Mutating a minibinder against ACP S-malonyltransferase

The target is ACP S-malonyltransferase from Gammaproteobacteria.

Target sequence: MTINEQSYNLAFVFPGQGSQAVGMLGSLAATTPVVAQTFAQASDALGFDLWDLVANGPEADLNQTHNTQPAMLAAGVAVWRAWCEITAIRPAWMAGHSLGEYTALVCSGAMGFEDAIKLVAARGRLMQEAVPAGADQGG

Starting minibinder: NLAIIYNSRNNIPLPLPSLDPDEELTLKDIKKILLRAYERILKIIDKAEFLSDDDKKEYKNKIKEDIEKLKKADEDELKNWLFGGFDGDDDDQ

The two are predicted to dock like this:
Amino acid sequence: MTINEQSYNLAFVFPGQGSQAVGMLGSLAATTPVVAQTFAQASDALGFDLWDLVANGPEADLNQTHNTQPAMLAAGVAVWRAWCEITAIRPAWMAGHSLGEYTALVCSGAMGFEDAIKLVAARGRLMQEAVPAGADQGG
Amino acid sequence: NLAIIYNSRNNIPLPLPSLDPDEELTLKDIKKILLRAYERILKIIDKAEFLSDDDKKEYKNKIKEDIEKLKKADEDELKNWLFGGFDGDDDDQ
């Protein structure tokens, strides 16, 4: 069976901030119930409707890092969970850049999802407090 | 960048957190969550069938060093850990 060979040669890499967009995951969410379930868990942990923000904006709110980070984490975990439902193929390695490190921790089973959601929301708030002249406007 | 070894078997999900959604995480809570995650990475390394015993030992030693640094971290070091989370976080100076 070739699945084990592919697992040893496969790595999943999770992104940091910057790739978020209003409407992201819309097509996947329409066909894949685990996406809504994942965002419901994130919303319960945060105390507000994170999916509404991701789906409908406003973009300015989504781009505030204390919202961007939990949105990106929830998106990555949702895609991972959808992957796990569709196929038995698993990576040997997981890695992440910046925020994506927390996504890798959750997907690997090292960190609980709701703990991670709260943690990256706090990370965003602390980063905003620590760097008032920060370069949060991309690039 | 943090690279994590995925076990070929599904990892057991952690139980839901006990934190109230209306409560902000303290830095003490964050340290606890991070320490628990690093302890579980040790278990993930042990279960990685594609790693040699020597590689498991090497990777576990690196994680154990990180656990000890995190236990000793003051608030500023913890914030830097939280923001940076990569190969130079204990040497941000």
């Amino acid at each position: 069976m070739t699945i084990n060979e592919q697992s040893y040669n496969l790595a999943f890499v999770f992104p940091g901030q910057g790739s978020q967009a209003v409407g992201m995951l819309g097509s996947l969410a329409a066909t894949t119930p685990v996406v809504a379930q994942t965002f419901a868990q994130a919303s319960d942990a945060l105390g507000f409707d994170l999916w509404d923000l991701v789906a409908n904006g406003p973009e300015a709110d989504l781009n505030q890092t204390h919202n961007t980070q939990p949105a990106m984490l929830a998106a990555g975990v949702a895609v991972w969970r959808a992957w796990c439902e569709i196929t038995a193929i698993r990576p040997a390695w997981m890695a992440g850049h910046s925020l994506g490190e927390y996504t890798a921790l959750v997907c690997s089973g090292a960190m609980g999802f709701e703990d991670a959601i709260k943690l990256v929301a706090a990370r965003g708030r602390l980063m905003q407090e620590a760097v008032p002249a920060g370069a949060d406007q991309g690039g | 960048n943090l690279a994590i070894i995925y076990n070929s078997r599904n990892n057991i999900p952690l139980p839901l957190p006990s934190l109230d959604p209306d409560e902000e995480l303290t830095l003490k809570d964050i340290k606890k969550i991070l320490l628990r995650a690093y302890e579980r990475i040790l278990k993930i390394i042990d279960k990685a069938e594609f790693l040699s015993d020597d590689d498991k030992k090497e990777y576990k030693n690196k994680i154990k060093e990180d656990i000890e640094k995190l236990k000793k971290a003051d608030e500023d070091e913890l914030k830097n850990w939280l923001f940076g989370g990569f190969d130079g976080d204990d040497d941000d100076q």

All structures and outcomes here are computed rather than measured, with each effect inferred by comparing predicted interfaces.

Round 1 tries L2->M + L82->E, and predicted affinity is much lower. Binder loop residue L2 normally lies against the target's E101 and L105, while L82, in the third helix, nestles against target Y102, L119 and R123. The variant cannot be placed reliably on the target. Putting a charge between Y102 and L119 is plausibly costly, even with R123 nearby, but M2 may share the blame.

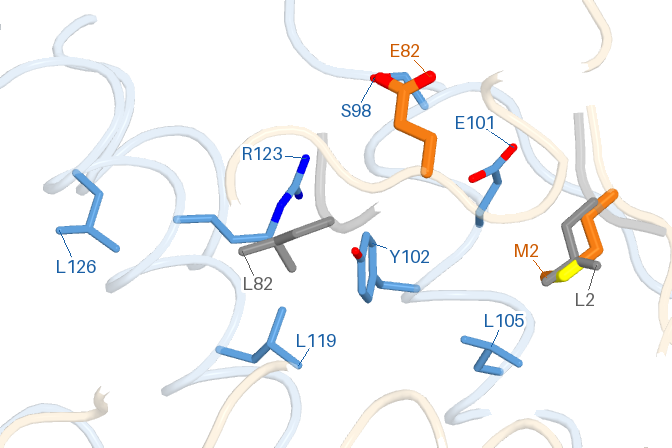
L2->M + L82->E near target E101, Y102, L105, L119 and R123, with old side chains gray, new ones orange and target residues blue. These views use one predicted model apiece and draw its polar contacts as dashes; the text counts only contacts that most of the models share.

Round 2, L19->A + E24->Y + Y59->M, also gives much lower predicted affinity. In the binder's long loop, L19 only grazes target K118 and E24 makes no lasting contact, whereas Y59, in the second helix, rests on target W93. Losing that aromatic pairing could matter, though the variant's binding mode is too uncertain to tell.

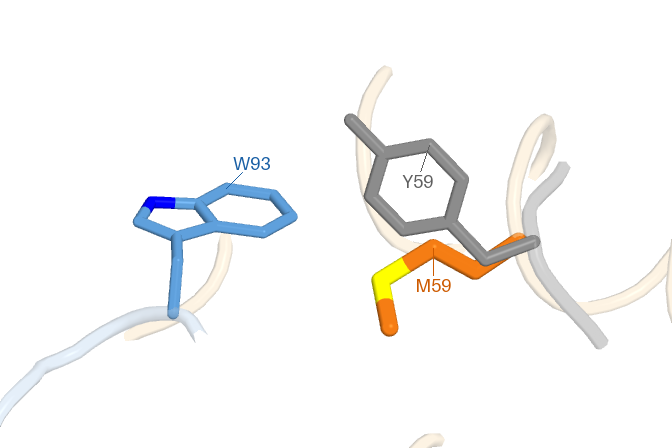
Y59->M beside target W93, with the variant overlaid on the earlier pose.

With E24->D + I44->W in round 3, predicted affinity again falls far below the starting design's. Binder E24 has no stable partner, but I44, in the first helix, sits against the target's small S108 and A110. Tryptophan may be too bulky there, although no dependable complex emerges to show it.

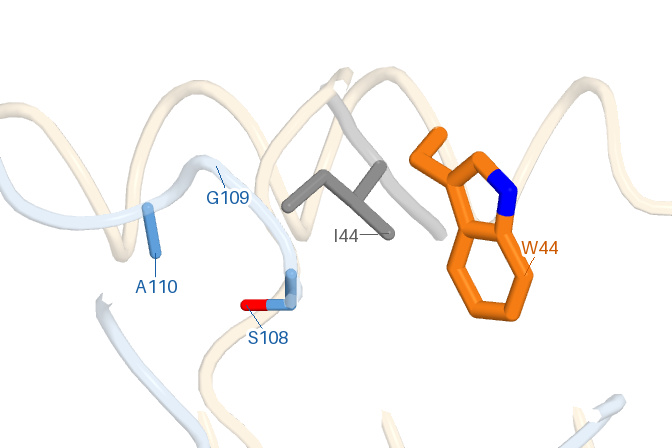
I44->W near target S108, G109 and A110, with the variant overlaid on the earlier pose.

Round 4 brings I4->S + G84->S and a lower predicted affinity. Binder I4 pairs its backbone with target strand residue M94 and lays its side chain on target A104 and L105. Serine holds none of this, and the neighboring binder N1 and L2 lose hydrogen bonds. Position 84 skims target E101 either way, so the missing hydrophobic anchor is the likelier cause.

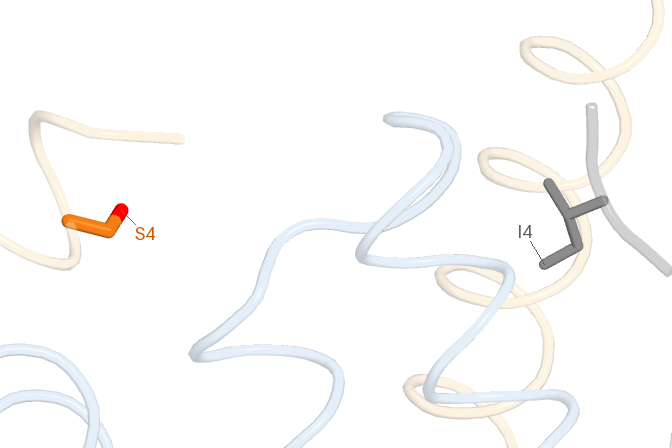
I4->S, with the old binder overlaid on the new pose and no target residue close enough to draw.

Round 5 tests Y6->W + F50->W. Predicted affinity is lower. Binder Y6 fits among target W80, R90, P91, M94 and S108, with a backbone bond to A92; tryptophan keeps all but P91. At binder loop position 50, phenylalanine touches target A92 and W93, while tryptophan reaches only A92. The larger rings seem to fit less well.

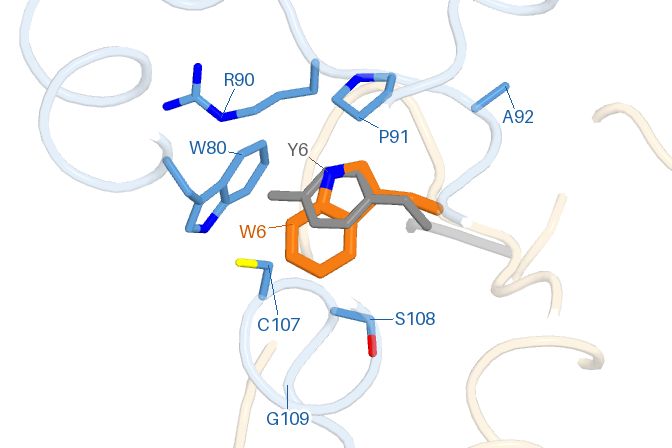
Y6->W among target W80, R90, P91, A92 and S108.

In round 6, I5->V + F83->M makes predicted affinity higher. Binder V5 leans on target W93 just as isoleucine does. M83, at the end of the third helix, keeps the backbone bond to target R123 and the contacts with L126 and M127, giving up only the packing against R123. Binder L51 now reaches target W93, and binder K79 reaches target L126. Flexible methionine may let the helix settle better, but neither mutation is tested alone. Both enter the working design.

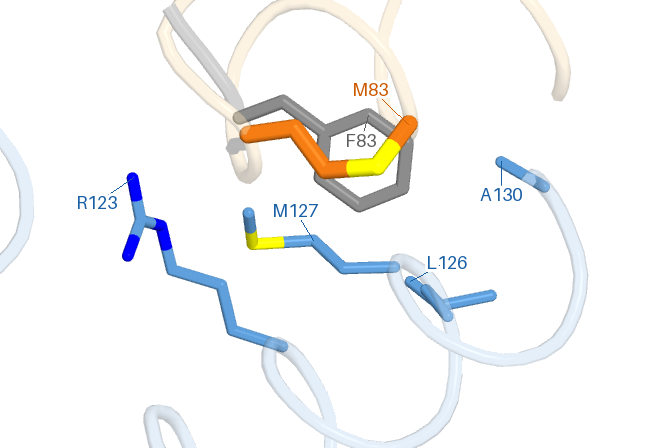
F83->M next to target R123, L126, M127 and A130.

Round 7 is N1->Q + S8->V + S18->D, for which predicted affinity is lower than the working design's. Binder position 1 stays marginal, and position 8 touches target R90 either way. In the binder's long loop, S18 hydrogen-bonds to target D115 through both backbone and side chain. Aspartate keeps only the backbone bond and brings negative charges together, a likely penalty. Binder R40 also loses its bond to the backbone of target G109.

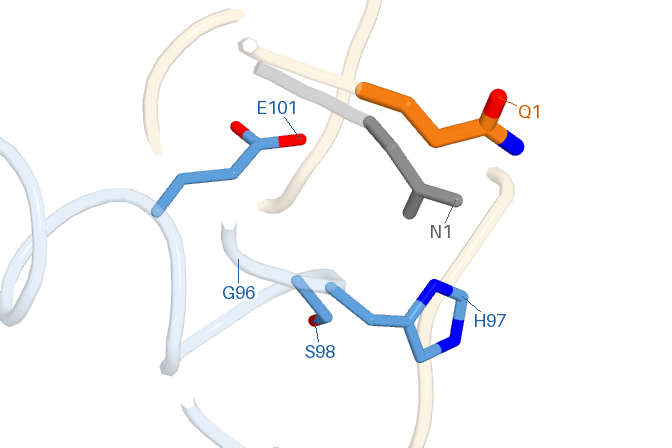
N1->Q near target G96, H97, S98 and E101.

Predicted affinity for L19->Y + Y59->L + D87->E, in round 8, is much lower. Binder L19 had gripped target K118 by backbone bond and packing, Y59 had rested on target W93, and D87 had sat near the like-charged target E101. None of the replacements stays in touch, and the binder shifts, losing its bonds from S18 to target D115. Positions 19 and 59 also change together in round 2, so their effects cannot be separated.

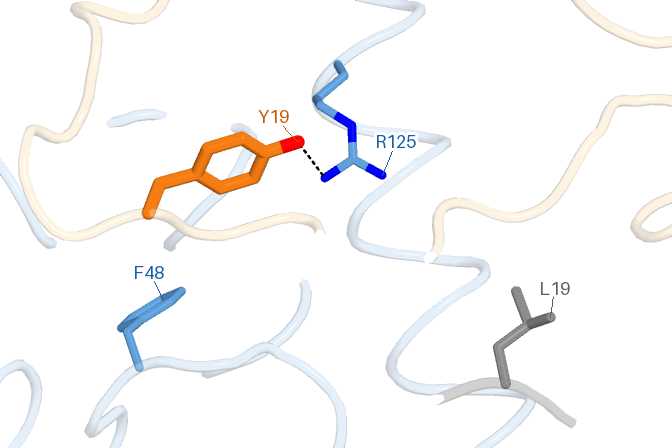
L19->Y near target F48 and R125, with the old binder overlaid on the new pose.

Round 9 pairs S18->L + I44->L, and predicted affinity comes out higher. Binder L18 gives up serine's side-chain bond to target D115 but keeps the backbone one. Further along the loop, binder L19 and P21 gain backbone bonds to target D115 and K118 respectively. Binder L44 only brushes target S108 and A110, where isoleucine had pressed on A110. The mutated side chains explain little directly, so the benefit may come from a better-seated loop. The working design takes both.

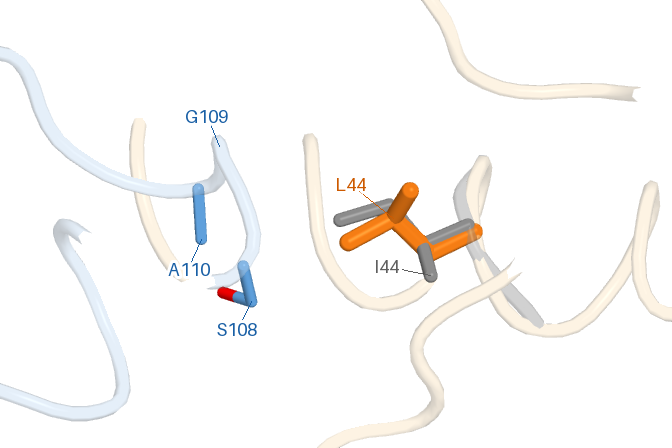
I44->L beside target S108, G109 and A110.

For N10->K + L18->D in round 10, predicted affinity is lower. Binder loop position 10 stays clear of the target. D18 retains the backbone bond to target D115 but again sets acid beside acid, and the salt bridge from binder R36 to that same aspartate disappears. Repulsion is a reasonable reading, as in round 7.

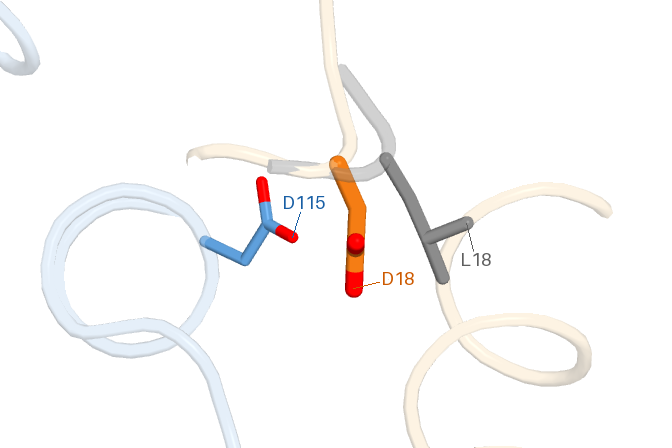
L18->D next to target D115.

Round 11, L2->W + L34->M, lowers predicted affinity as well. Binder L2 had rested on target L105, whereas tryptophan merely skims target A95. In the first helix, binder L34 had a firm contact with target L119, and methionine has only glancing ones with L119 and Y102. Both replacements are hydrophobic, which suggests that shape matters at these spots too.

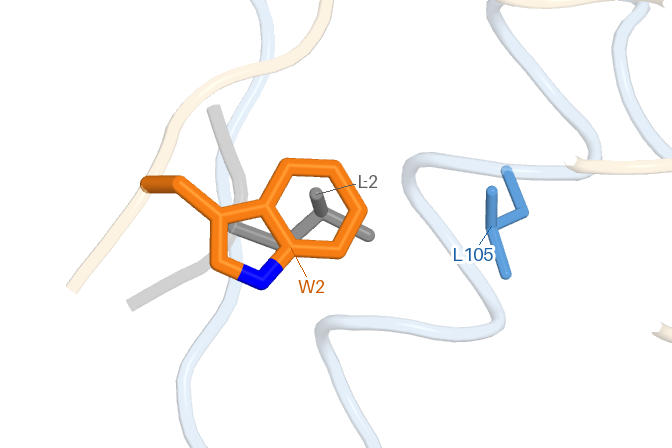
L2->W near target L105.

Round 12 combines I4->S + D87->S, and the result is lower predicted affinity. This time binder S4 keeps its backbone pairing with target M94, but isoleucine's contacts with target A104, L105 and S108 are gone. S87 removes a like-charge approach to target E101, evidently without making up the difference. Together with round 4, this suggests that position 4 needs its nonpolar side chain as well as its backbone.

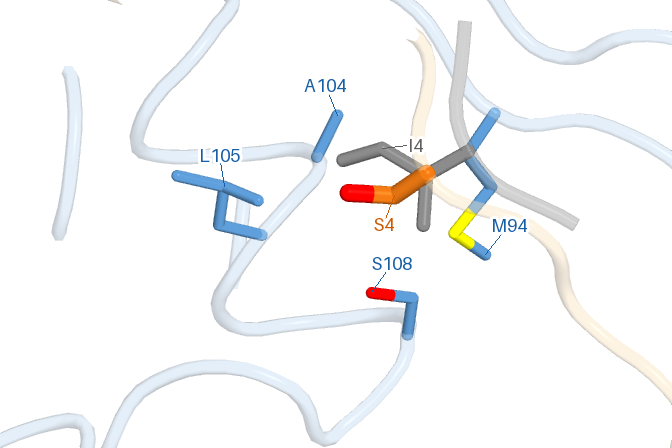
I4->S among target M94, A104, L105 and S108.

I30->Y + K79->T, in round 13, leaves predicted affinity much lower. Binder I30, in the first helix, hardly reaches target L119, while tyrosine spreads across L119, A122 and L126. Meanwhile, third-helix T79 lacks lysine's contact with target L126, binder L82 loses target L119, and binder P21 loses its bond to target K118. The new ring may be crowding out established contacts, though the shorter residue at 79 could also be responsible.

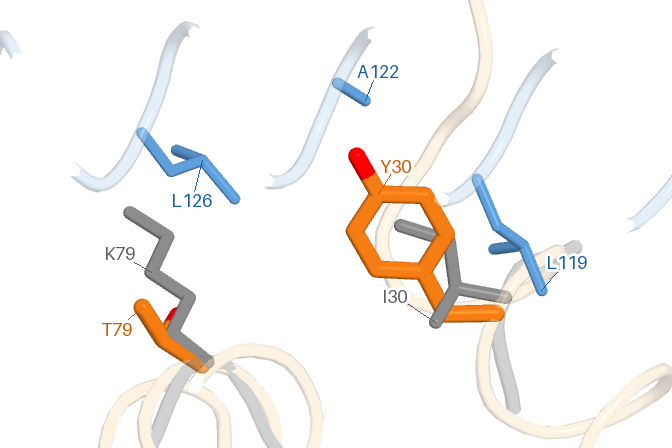
I30->Y + K79->T near target L119, A122 and L126.

Round 14 introduces N1->Q + K47->Y + F50->H. Predicted affinity is higher. Binder Q1 remains peripheral, and position 47, in the first helix, is out of contact before and after. H50 keeps phenylalanine's contacts with target Y8 and A92 and adds both packing and a hydrogen bond to target W93. Binder S8 also picks up target N4 and Q6. A compact ring that can hydrogen-bond is the most visible explanation, though it is not isolated. All three mutations join the working design.

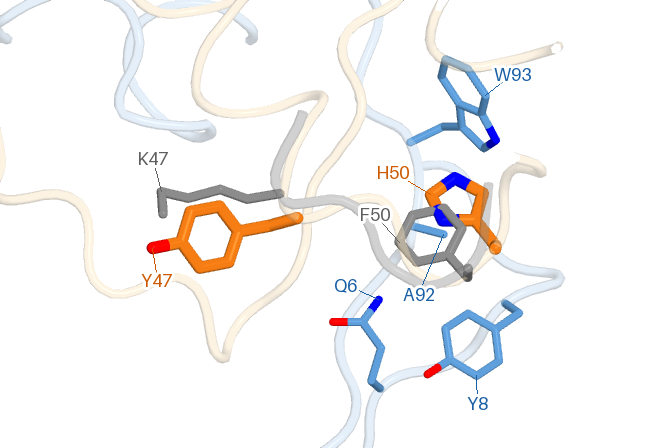
F50->H + K47->Y, with target Q6, Y8, A92 and W93.

In round 15, L18->D + L82->V yields lower predicted affinity. Binder V82 preserves the backbone bonds to target Y102 and R123, but the shorter side chain no longer lies against Y102 or L119. D18 keeps its backbone bond to target D115, while binder L19 and R36 lose their bonds to that residue. Either set of losses could account for the drop.

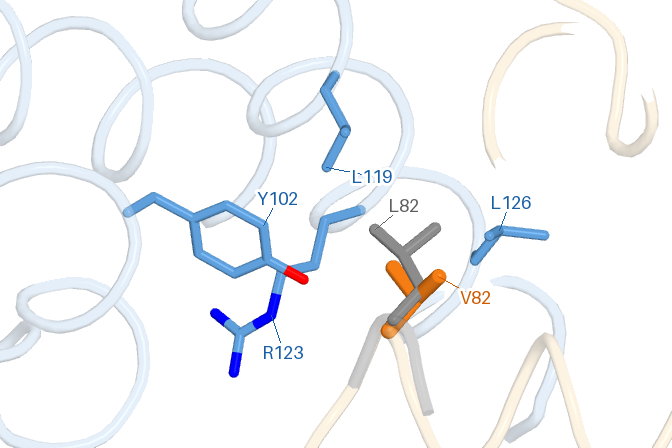
L82->V near target Y102, L119, R123 and L126.

Round 16 tries L18->D + L44->I + L82->V, and predicted affinity is lower here too. Binder V82 again falls short of target Y102 and L119, and D18 sits close to the like charge of target D115. Binder I44 keeps target A110 but loses S108, and binder Y6 and S8 lose backbone bonds to target Q6. Since the other two mutations already fare worse together, this says little about isoleucine at 44.

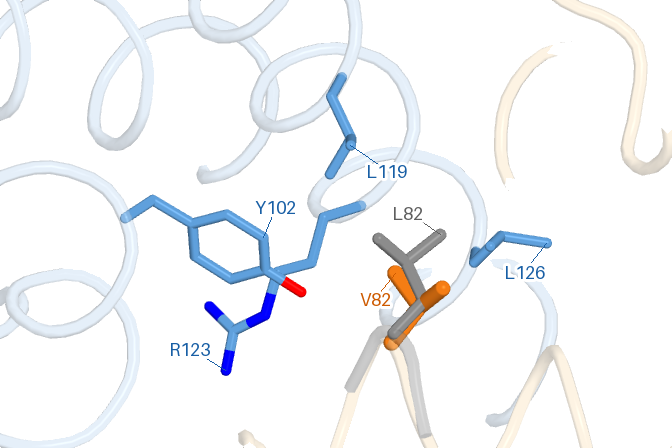
L82->V with target Y102, L119, R123 and L126 around it.

The best design overall is the working design from round 14, carrying N1->Q + I5->V + S18->L + I44->L + K47->Y + F50->H + F83->M. Its predicted affinity is much higher than the starting design's, and its interface is modelled with confidence.

Final sequence: QLAIVYNSRNNIPLPLPLLDPDEELTLKDIKKILLRAYERILKLIDYAEHLSDDDKKEYKNKIKEDIEKLKKADEDELKNWLMGGFDGDDDDQ

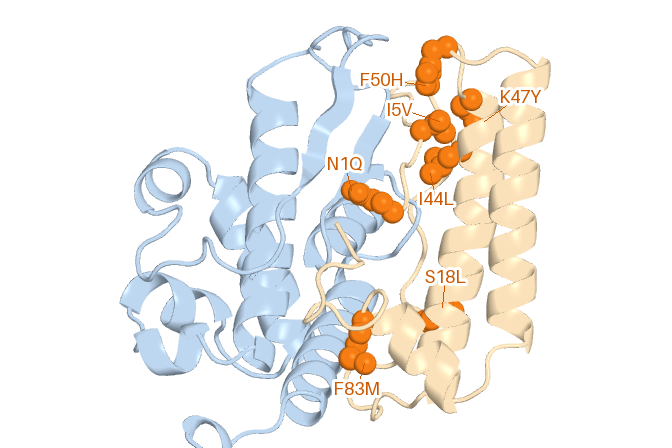
The whole final complex, with the target pale blue, the binder pale orange and side chains that differ from the start as orange spheres.

Every round changes several residues, so preferences at single positions are inferences. Near the binder's N-terminus, the predictions favor backbone pairing with target A92 and M94, anchored by leucine at 2 and isoleucine at 4 on target L105, and by tyrosine at 6 beside target W80. Around target W93 they favor valine at binder position 5, histidine at 50 and a retained tyrosine at 59.

Along the target helix running from D115 to M127, the favored binder has loop residues 18 to 21 offering backbone bonds to D115 and K118, with leucines at 18 and 19, and R36 supplying a salt bridge to D115. Medium-sized hydrophobic side chains cover the rest: binder I33, L34 and L82 on target L119, and binder M83 on target L126 and M127, helped by the long side chain of binder K79. Leucine at binder position 44 suits the surface at target S108 and A110.

The predictions disfavor designs with aspartate at binder position 18, serine at 4, a shorter or charged residue at 82, or bulky rings at 2, 30 and 44, as well as tryptophan at 6 and 50 together.